User: What surface does this antibody Fv cover on its target, a DUF7683 domain-containing protein from an uncultured Campylobacterales bacterium?

Target: MIERYIDLFYKDDEKYNDLIVKQVKLPEVSTKELLEIFNTDDDDPDIIFVYKITVDQILEFKKHIDIDIDIDIDIDIYEYFLSCSSTE

Starting design: VH: QVQLQQPGAELVKPGASVKLSCKASGYFFTSYPIHWVKQRPGRGLEWIGRINDQIDRKAYNEKFKSKATLQVDKPSSTAYMQLSSLTSEDSAVYYCARQDYHDGYALQYWGQGTTLTVSS VL: QAVVTQESALTTSPGETVTLTCRSSTGAVTDGDLANWVQEKPDHLFTGLIGGTSNRLPGVPARFSGSLIGDKAALTITGGQTEDEAIYFCALLIGSPTVFGGGTKLTVL

Co-folded model of the target and the binder:
Amino acid sequence: MIERYIDLFYKDDEKYNDLIVKQVKLPEVSTKELLEIFNTDDDDPDIIFVYKITVDQILEFKKHIDIDIDIDIDIDIYEYFLSCSSTE
Amino acid sequence: QVQLQQPGAELVKPGASVKLSCKASGYFFTSYPIHWVKQRPGRGLEWIGRINDQIDRKAYNEKFKSKATLQVDKPSSTAYMQLSSLTSEDSAVYYCARQDYHDGYALQYWGQGTTLTVSS
Amino acid sequence: QAVVTQESALTTSPGETVTLTCRSSTGAVTDGDLANWVQEKPDHLFTGLIGGTSNRLPGVPARFSGSLIGDKAALTITGGQTEDEAIYFCALLIGSPTVFGGGTKLTVL
């Protein structure tokens, strides 16, 4: 099973800019649902690579799943990435 | 199981370059940074750098910025470290290690190391 | 840039409790330094034990624990065993650069 996350990184922090600030777990979602919102590589059919995403995509995703996910939105502080891990 | 596979040994001449490999298996390779570490007898461990290619970020120890170049090949799930202008000071064992995000940014899994010998 | 200092060697006995320490030249070690503990056994066998000061990694025996003691990070082995004879490295991941200590050789007699 693949767990999906939105990873937050600092945009401009010299000390911490390559360390994850927060990993926000997403509810269970299909690859089809992800493809409707996020731009992914054609050679990644299971969407297991990490992708940089926009705030507009995050807001569209929140609207699509109709579930309140607790994510801090601030484009001046953070960059956002769609990521995953295996639960097996 | 999570594995980082490194060649056991490399023999190279002074002044040459070498590209050391670290092949990952048993996890989603692109989601985790890879660290590189140098070990010489009696000198402990020296951190060379780390690469998180998916977010286009690298960090280097200043001591190694002109010596080492870190790269990733996503299709082969392989991290590389190129060492240039080799001298006898570069003879050492070199390790790759995976950084985890979930257990306090742990260096949980290590390769078995590549012994680099720089000899004329 | 920081220098990380560890005891060069410690000796303990089976069943005894021993604590290894990790000091930074730049000040007190805090949770924000992301202290790691790594074990090296013969033939270059490295295994992570502790991340983020106190998070014991999967598969690591419960006798290993990490903490902050005073201004230092600490690795405590409660009821040490003969197979715990190894070299133990502390690393502070936060900073430029990430820094390893010199390692502590633990002898179990």

Expert: It covers the target's loop from Lys15 to Ile20 and nearby strands bearing Phe9, Val50, Glu79, Phe81 and Cys84 to Ser86. Numbering is sequential along each chain, and residues marked heavy or light are the antibody's. All structures and binding outcomes here are computed, not measured.

User: Is weaker binding expected from heavy Asp100Glu with light Pro97Thr?

Expert: No, better binding is expected, and this becomes the working design. Neither position, in heavy CDR3 and light CDR3, steadily touches the target before or after, so any effect is probably indirect. Heavy Tyr101 gains target Phe9, heavy Tyr105 gains Leu19, and the light Gly32 backbone hydrogen-bonds to Tyr16, while light Ile94 loses its contacts. Neither edit can be credited alone.

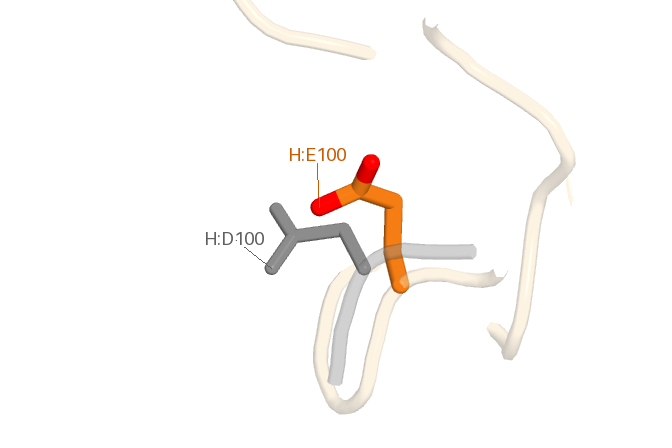
Heavy Asp100Glu, with old side chains gray, new ones orange and target residues blue in close-ups, though none is near enough to draw here. Only one of the repeated predictions is pictured each time, with dashes for its possible hydrogen bonds; only those that persist from model to model count as bonds in the text.

User: Does light Asp33Asn make it a better binder in the predictions?

Expert: No, a worse one is predicted. Light Asp33, in CDR1, forms a salt bridge with target Lys15. Asparagine is similar in size but neutral and makes no steady contact, suggesting that the charge matters.

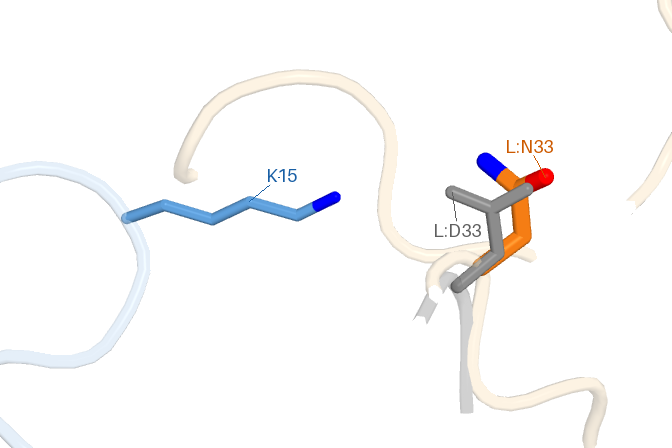
Light Asp33Asn beside target Lys15.

User: Going by the predictions, is heavy Arg57Phe with light Ser96Gly worth synthesizing for tighter binding?

Expert: No, it is predicted to bind far worse. Heavy Arg57, in CDR2, pairs with target Glu79 and hydrogen-bonds to the backbones of Tyr10 and Asn17. Phenylalanine still rests against Asn17 and Asp18 but cannot make those polar links. Light position 96 only grazes Glu14 and Lys15 either way, so the arginine's loss is the likelier cause.

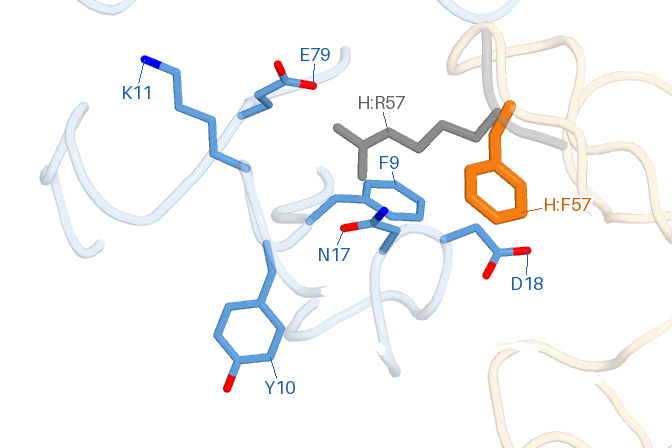
Heavy Arg57Phe among target Phe9, Tyr10, Lys11, Asn17, Asp18 and Glu79.

User: How would heavy Lys58Leu change the interaction?

Expert: It is predicted to strengthen it, and the edit joins the working design. Neither lysine nor leucine at this CDR2 position has a steady target contact, so the contacts leave the gain unexplained.

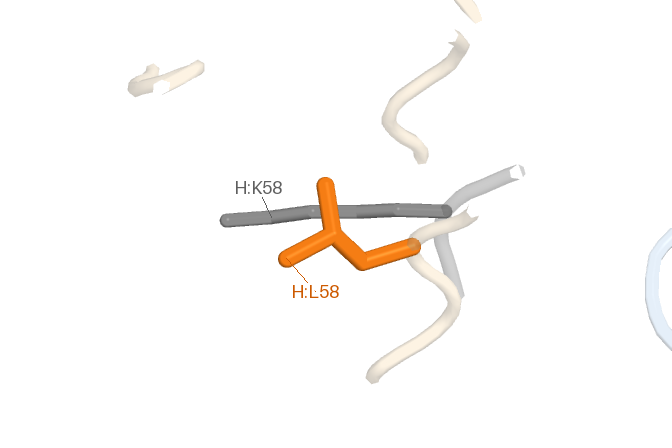
Heavy Lys58Leu, with no target residue close enough to draw.

User: Is heavy Pro33Thr an improvement or a regression?

Expert: Neither; it is predicted to perform on par and is not kept. Both residues merely brush target Asp18. Elsewhere in CDR1, heavy Phe28 loses target Ile2, Ile48 and Cys84, while heavy Tyr27 reaches Ser86 and heavy Phe29 reaches Tyr5 and Ser85, perhaps compensating.

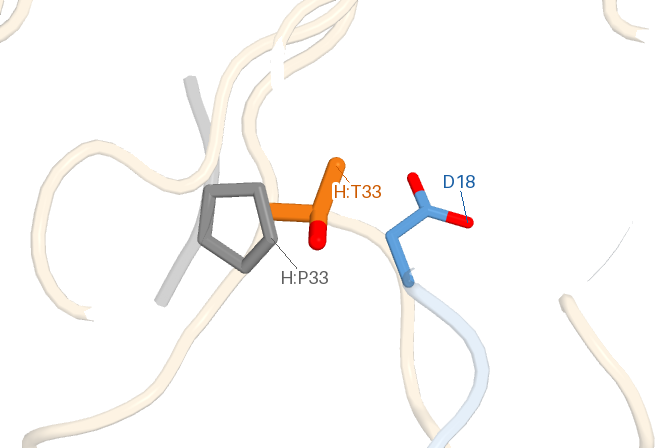
Heavy Pro33Thr near target Asp18.

User: Is weaker binding expected from light Gly32Tyr with light Leu93Met?

Expert: Yes, far weaker binding is expected. Light Gly32's backbone bond to target Tyr16 disappears. Light Leu93, in CDR3, lies against Lys15 and Tyr16 and bonds to Lys15 through its backbone, whereas methionine just skims Asn17. Heavy Gln99 and Tyr105 also lose bonds to this target loop. Either edit could be unsettling the fit.

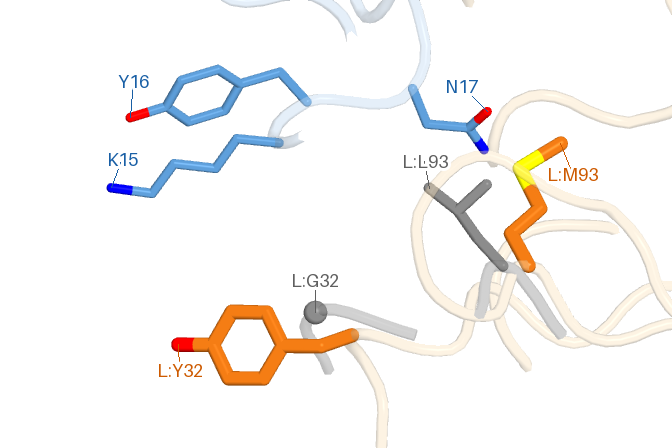
Light Leu93Met and Gly32Tyr by target Lys15, Tyr16 and Asn17.

User: Is heavy Arg57Ala predicted to make a better binder?

Expert: No, a far worse one in the predictions. Alanine keeps only contact with target Asp18, giving up the Glu79 salt bridge and the backbone bonds. Since this edit stands alone and phenylalanine does not preserve those links either, the site appears to need arginine's long, charged hydrogen-bond donor.

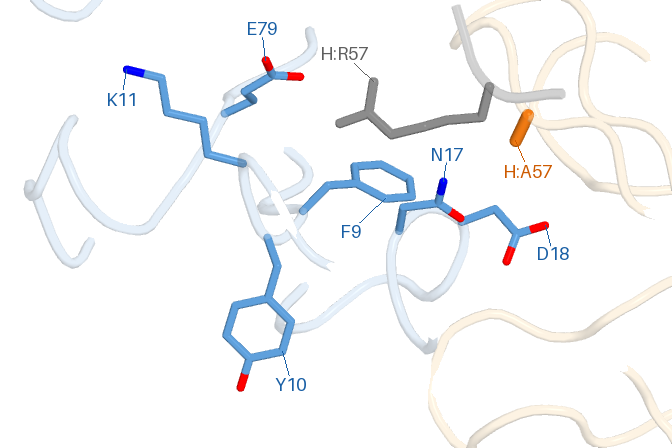
Heavy Arg57Ala among target Phe9, Tyr10, Lys11, Asn17, Asp18 and Glu79.

User: Is heavy Gln99Arg with heavy Tyr105Ala worth synthesizing?

Expert: Probably not; predicted binding looks unchanged, so the working design stands. In CDR3, heavy Gln99 bonds to the backbone of target Asp18, and heavy Tyr105 bonds to that of Lys15 while covering Asp18 and Leu19. Both replacements only graze Leu19. The contacts do not explain why these losses are tolerated.

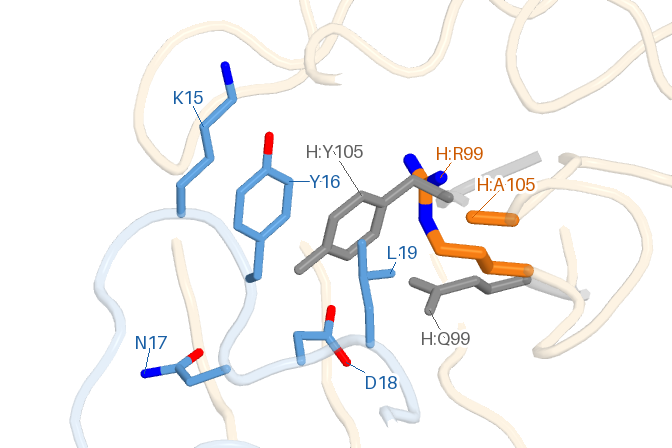
Heavy Tyr105Ala and Gln99Arg along target Lys15 to Leu19.

User: How would heavy Ile55Val with heavy Gly104Ala change the interaction?

Expert: The model suggests no real change, and neither is kept. Valine, in CDR2, loses isoleucine's contact with target Asp18 but retains Phe9 and Phe81, so a smaller hydrophobic side chain may suffice against those rings. Heavy position 104 remains at the fringe of Leu19.

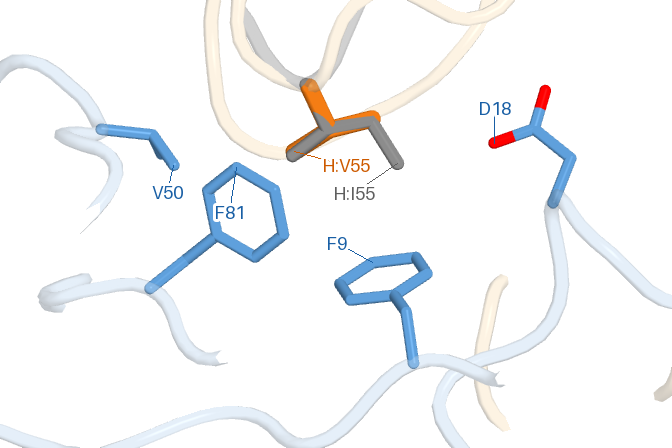
Heavy Ile55Val with target Phe9, Asp18, Val50 and Phe81.

User: Is heavy Phe28Ile with light Gly32Tyr an improvement or a regression?

Expert: A predicted regression. Heavy Phe28 spans target Ile2, Ile48 and Cys84 to Ser86, but the smaller isoleucine misses Ile2 and Ile48. Light Tyr32 keeps the backbone bond to Tyr16 here and adds one to Lys15. The reduced hydrophobic cover is a plausible cause, though the pairing prevents certainty.

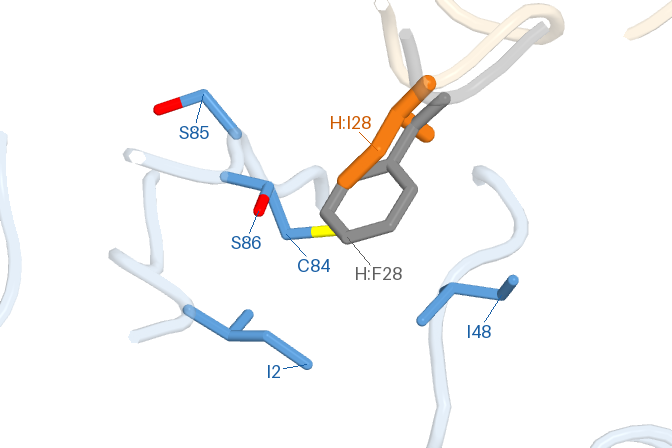
Heavy Phe28Ile against target Ile2, Ile48, Cys84, Ser85 and Ser86.

User: Is heavy Arg50Leu expected to bind less well than the working design?

Expert: Yes, much weaker binding is predicted. Heavy Arg50, in CDR2, forms a salt bridge with target Asp18. Leucine still touches that aspartate but offers no countercharge, which probably accounts for the drop. Heavy Tyr105 also loses its hold on Lys15 and Asp18.

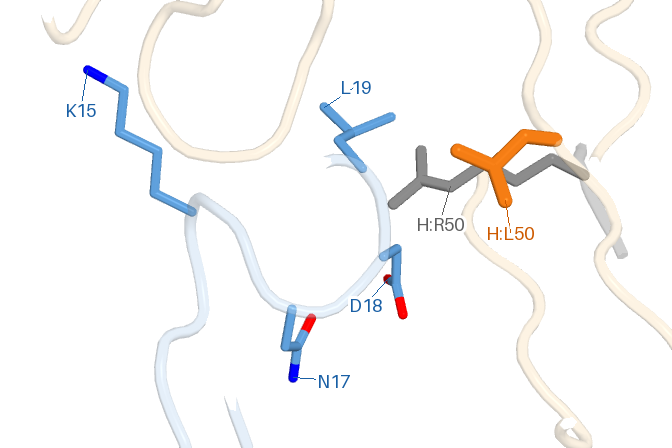
Heavy Arg50Leu near target Lys15, Asn17, Asp18 and Leu19.

User: Is light Asp33Asn predicted to make a better binder now that heavy Leu58 is present?

Expert: No, the prediction is a far worse one. The salt bridge to target Lys15 vanishes again, and heavy Gln99 and Tyr105 lose their bonds to the Asp18 and Lys15 backbones. The charge pair may help hold the whole target loop in place.

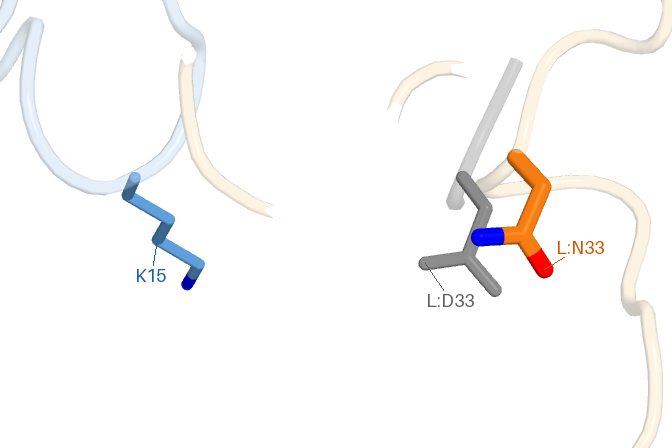
Light Asp33Asn and target Lys15.

User: Is heavy Phe28Tyr with heavy Arg50Asn worth synthesizing?

Expert: No, it is expected to bind far worse. Tyrosine retains all of phenylalanine's partners, while asparagine replaces the salt bridge to target Asp18 with a neutral hydrogen bond. Together with the leucine result, that points to the missing positive charge, although neither edit is isolated here.

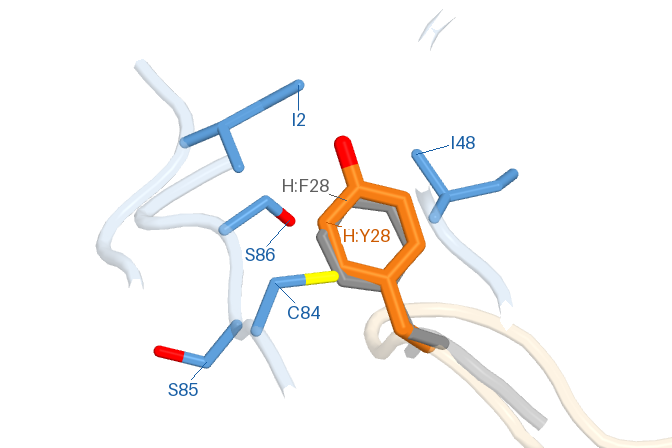
Heavy Phe28Tyr against target Ile2, Ile48, Cys84, Ser85 and Ser86.

User: How would heavy Tyr105Leu change the interaction?

Expert: It is predicted to weaken it. Leucine makes no steady contact, forfeiting tyrosine's bond to the target Lys15 backbone and its cover of Asp18 and Leu19. Those contacts may help, but alanine here is tolerated alongside heavy Arg99, so tyrosine is not indispensable in every setting.

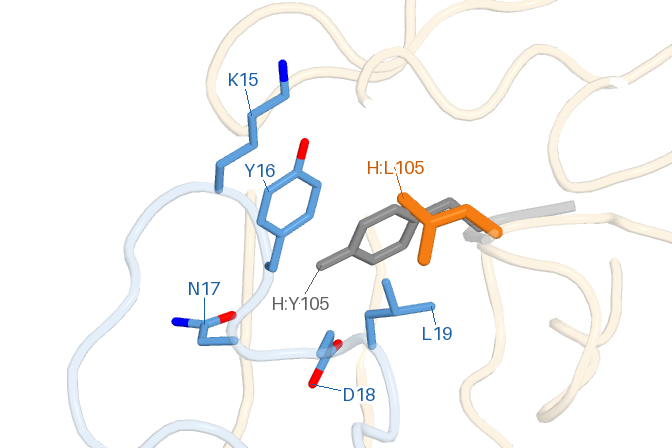
Heavy Tyr105Leu along target Lys15 to Leu19.

User: Is heavy Phe28Pro an improvement or a regression?

Expert: A regression, as modelled. Of the patch under phenylalanine's ring, proline reaches only target Ser85, and nearby heavy Ser31 loses its bond to the Cys84 backbone. Shorter reach and a constrained backbone could both contribute.

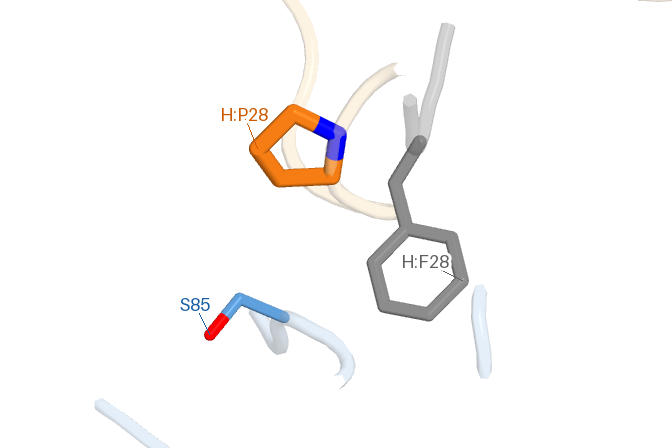
Heavy Phe28Pro by target Ser85, with the old binder laid onto the new pose.

User: Is weaker binding expected from heavy Glu100Asp with heavy Gln108Asp?

Expert: Yes, weaker binding is expected. Neither CDR3 position steadily touches the target before or after, yet heavy Gln99 and Tyr105 lose their bonds to the Asp18 and Lys15 backbones, with Tyr105 bonding to Ile20 instead. The loop may be shifting, but the reversal at heavy position 100 cannot be blamed alone.

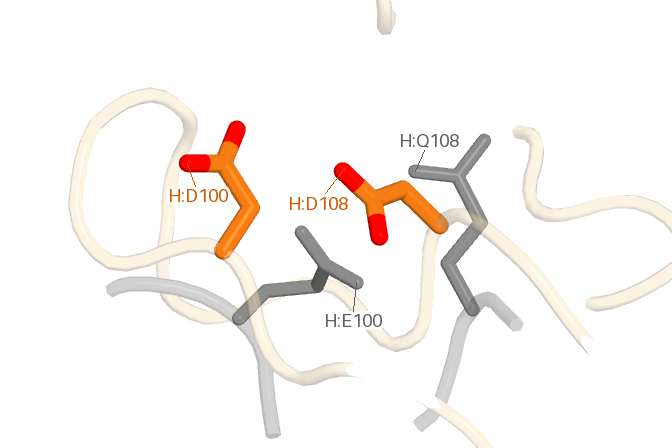
Heavy Glu100Asp and Gln108Asp, with no target residue close enough to draw.

User: Which design is best overall, and what does this target want?

Expert: The best carries heavy Asp100Glu, heavy Lys58Leu and light Pro97Thr, none in steady contact with the target. It is predicted to bind far better than the start, with moderate confidence in the interface.

Final design: VH: QVQLQQPGAELVKPGASVKLSCKASGYFFTSYPIHWVKQRPGRGLEWIGRINDQIDRLAYNEKFKSKATLQVDKPSSTAYMQLSSLTSEDSAVYYCARQEYHDGYALQYWGQGTTLTVSS VL: QAVVTQESALTTSPGETVTLTCRSSTGAVTDGDLANWVQEKPDHLFTGLIGGTSNRLPGVPARFSGSLIGDKAALTITGGQTEDEAIYFCALLIGSTTVFGGGTKLTVL

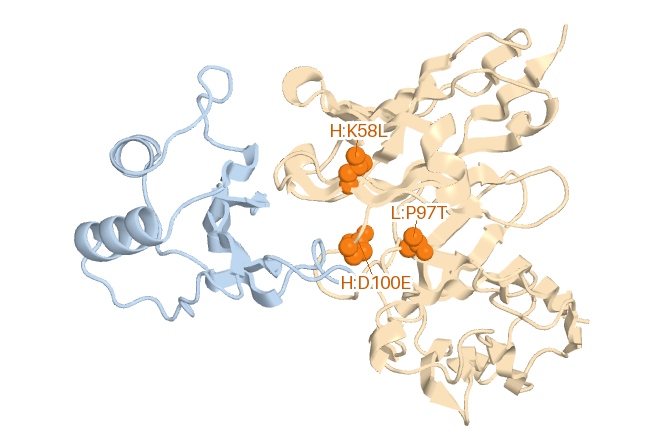
The final complex, with the target pale blue, the binder pale orange and side chains that differ from the start as orange spheres.

Above all, the predictions favor matched charges: heavy Arg50 for target Asp18, heavy Arg57 for Glu79 and the nearby backbone, and light Asp33 for Lys15. They also favor a large aromatic at heavy 28 over the Ile2, Ile48 and Cys84 patch, and a branched hydrophobic residue at heavy 55 against Phe9 and Phe81. With less certainty, they support keeping heavy Tyr105, light Gly32 and light Leu93 along the Lys15 to Leu19 loop. They argue against shrinking heavy Phe28 and, most strongly, against neutralizing the antibody's side of those salt bridges, even with a polar or similarly sized residue.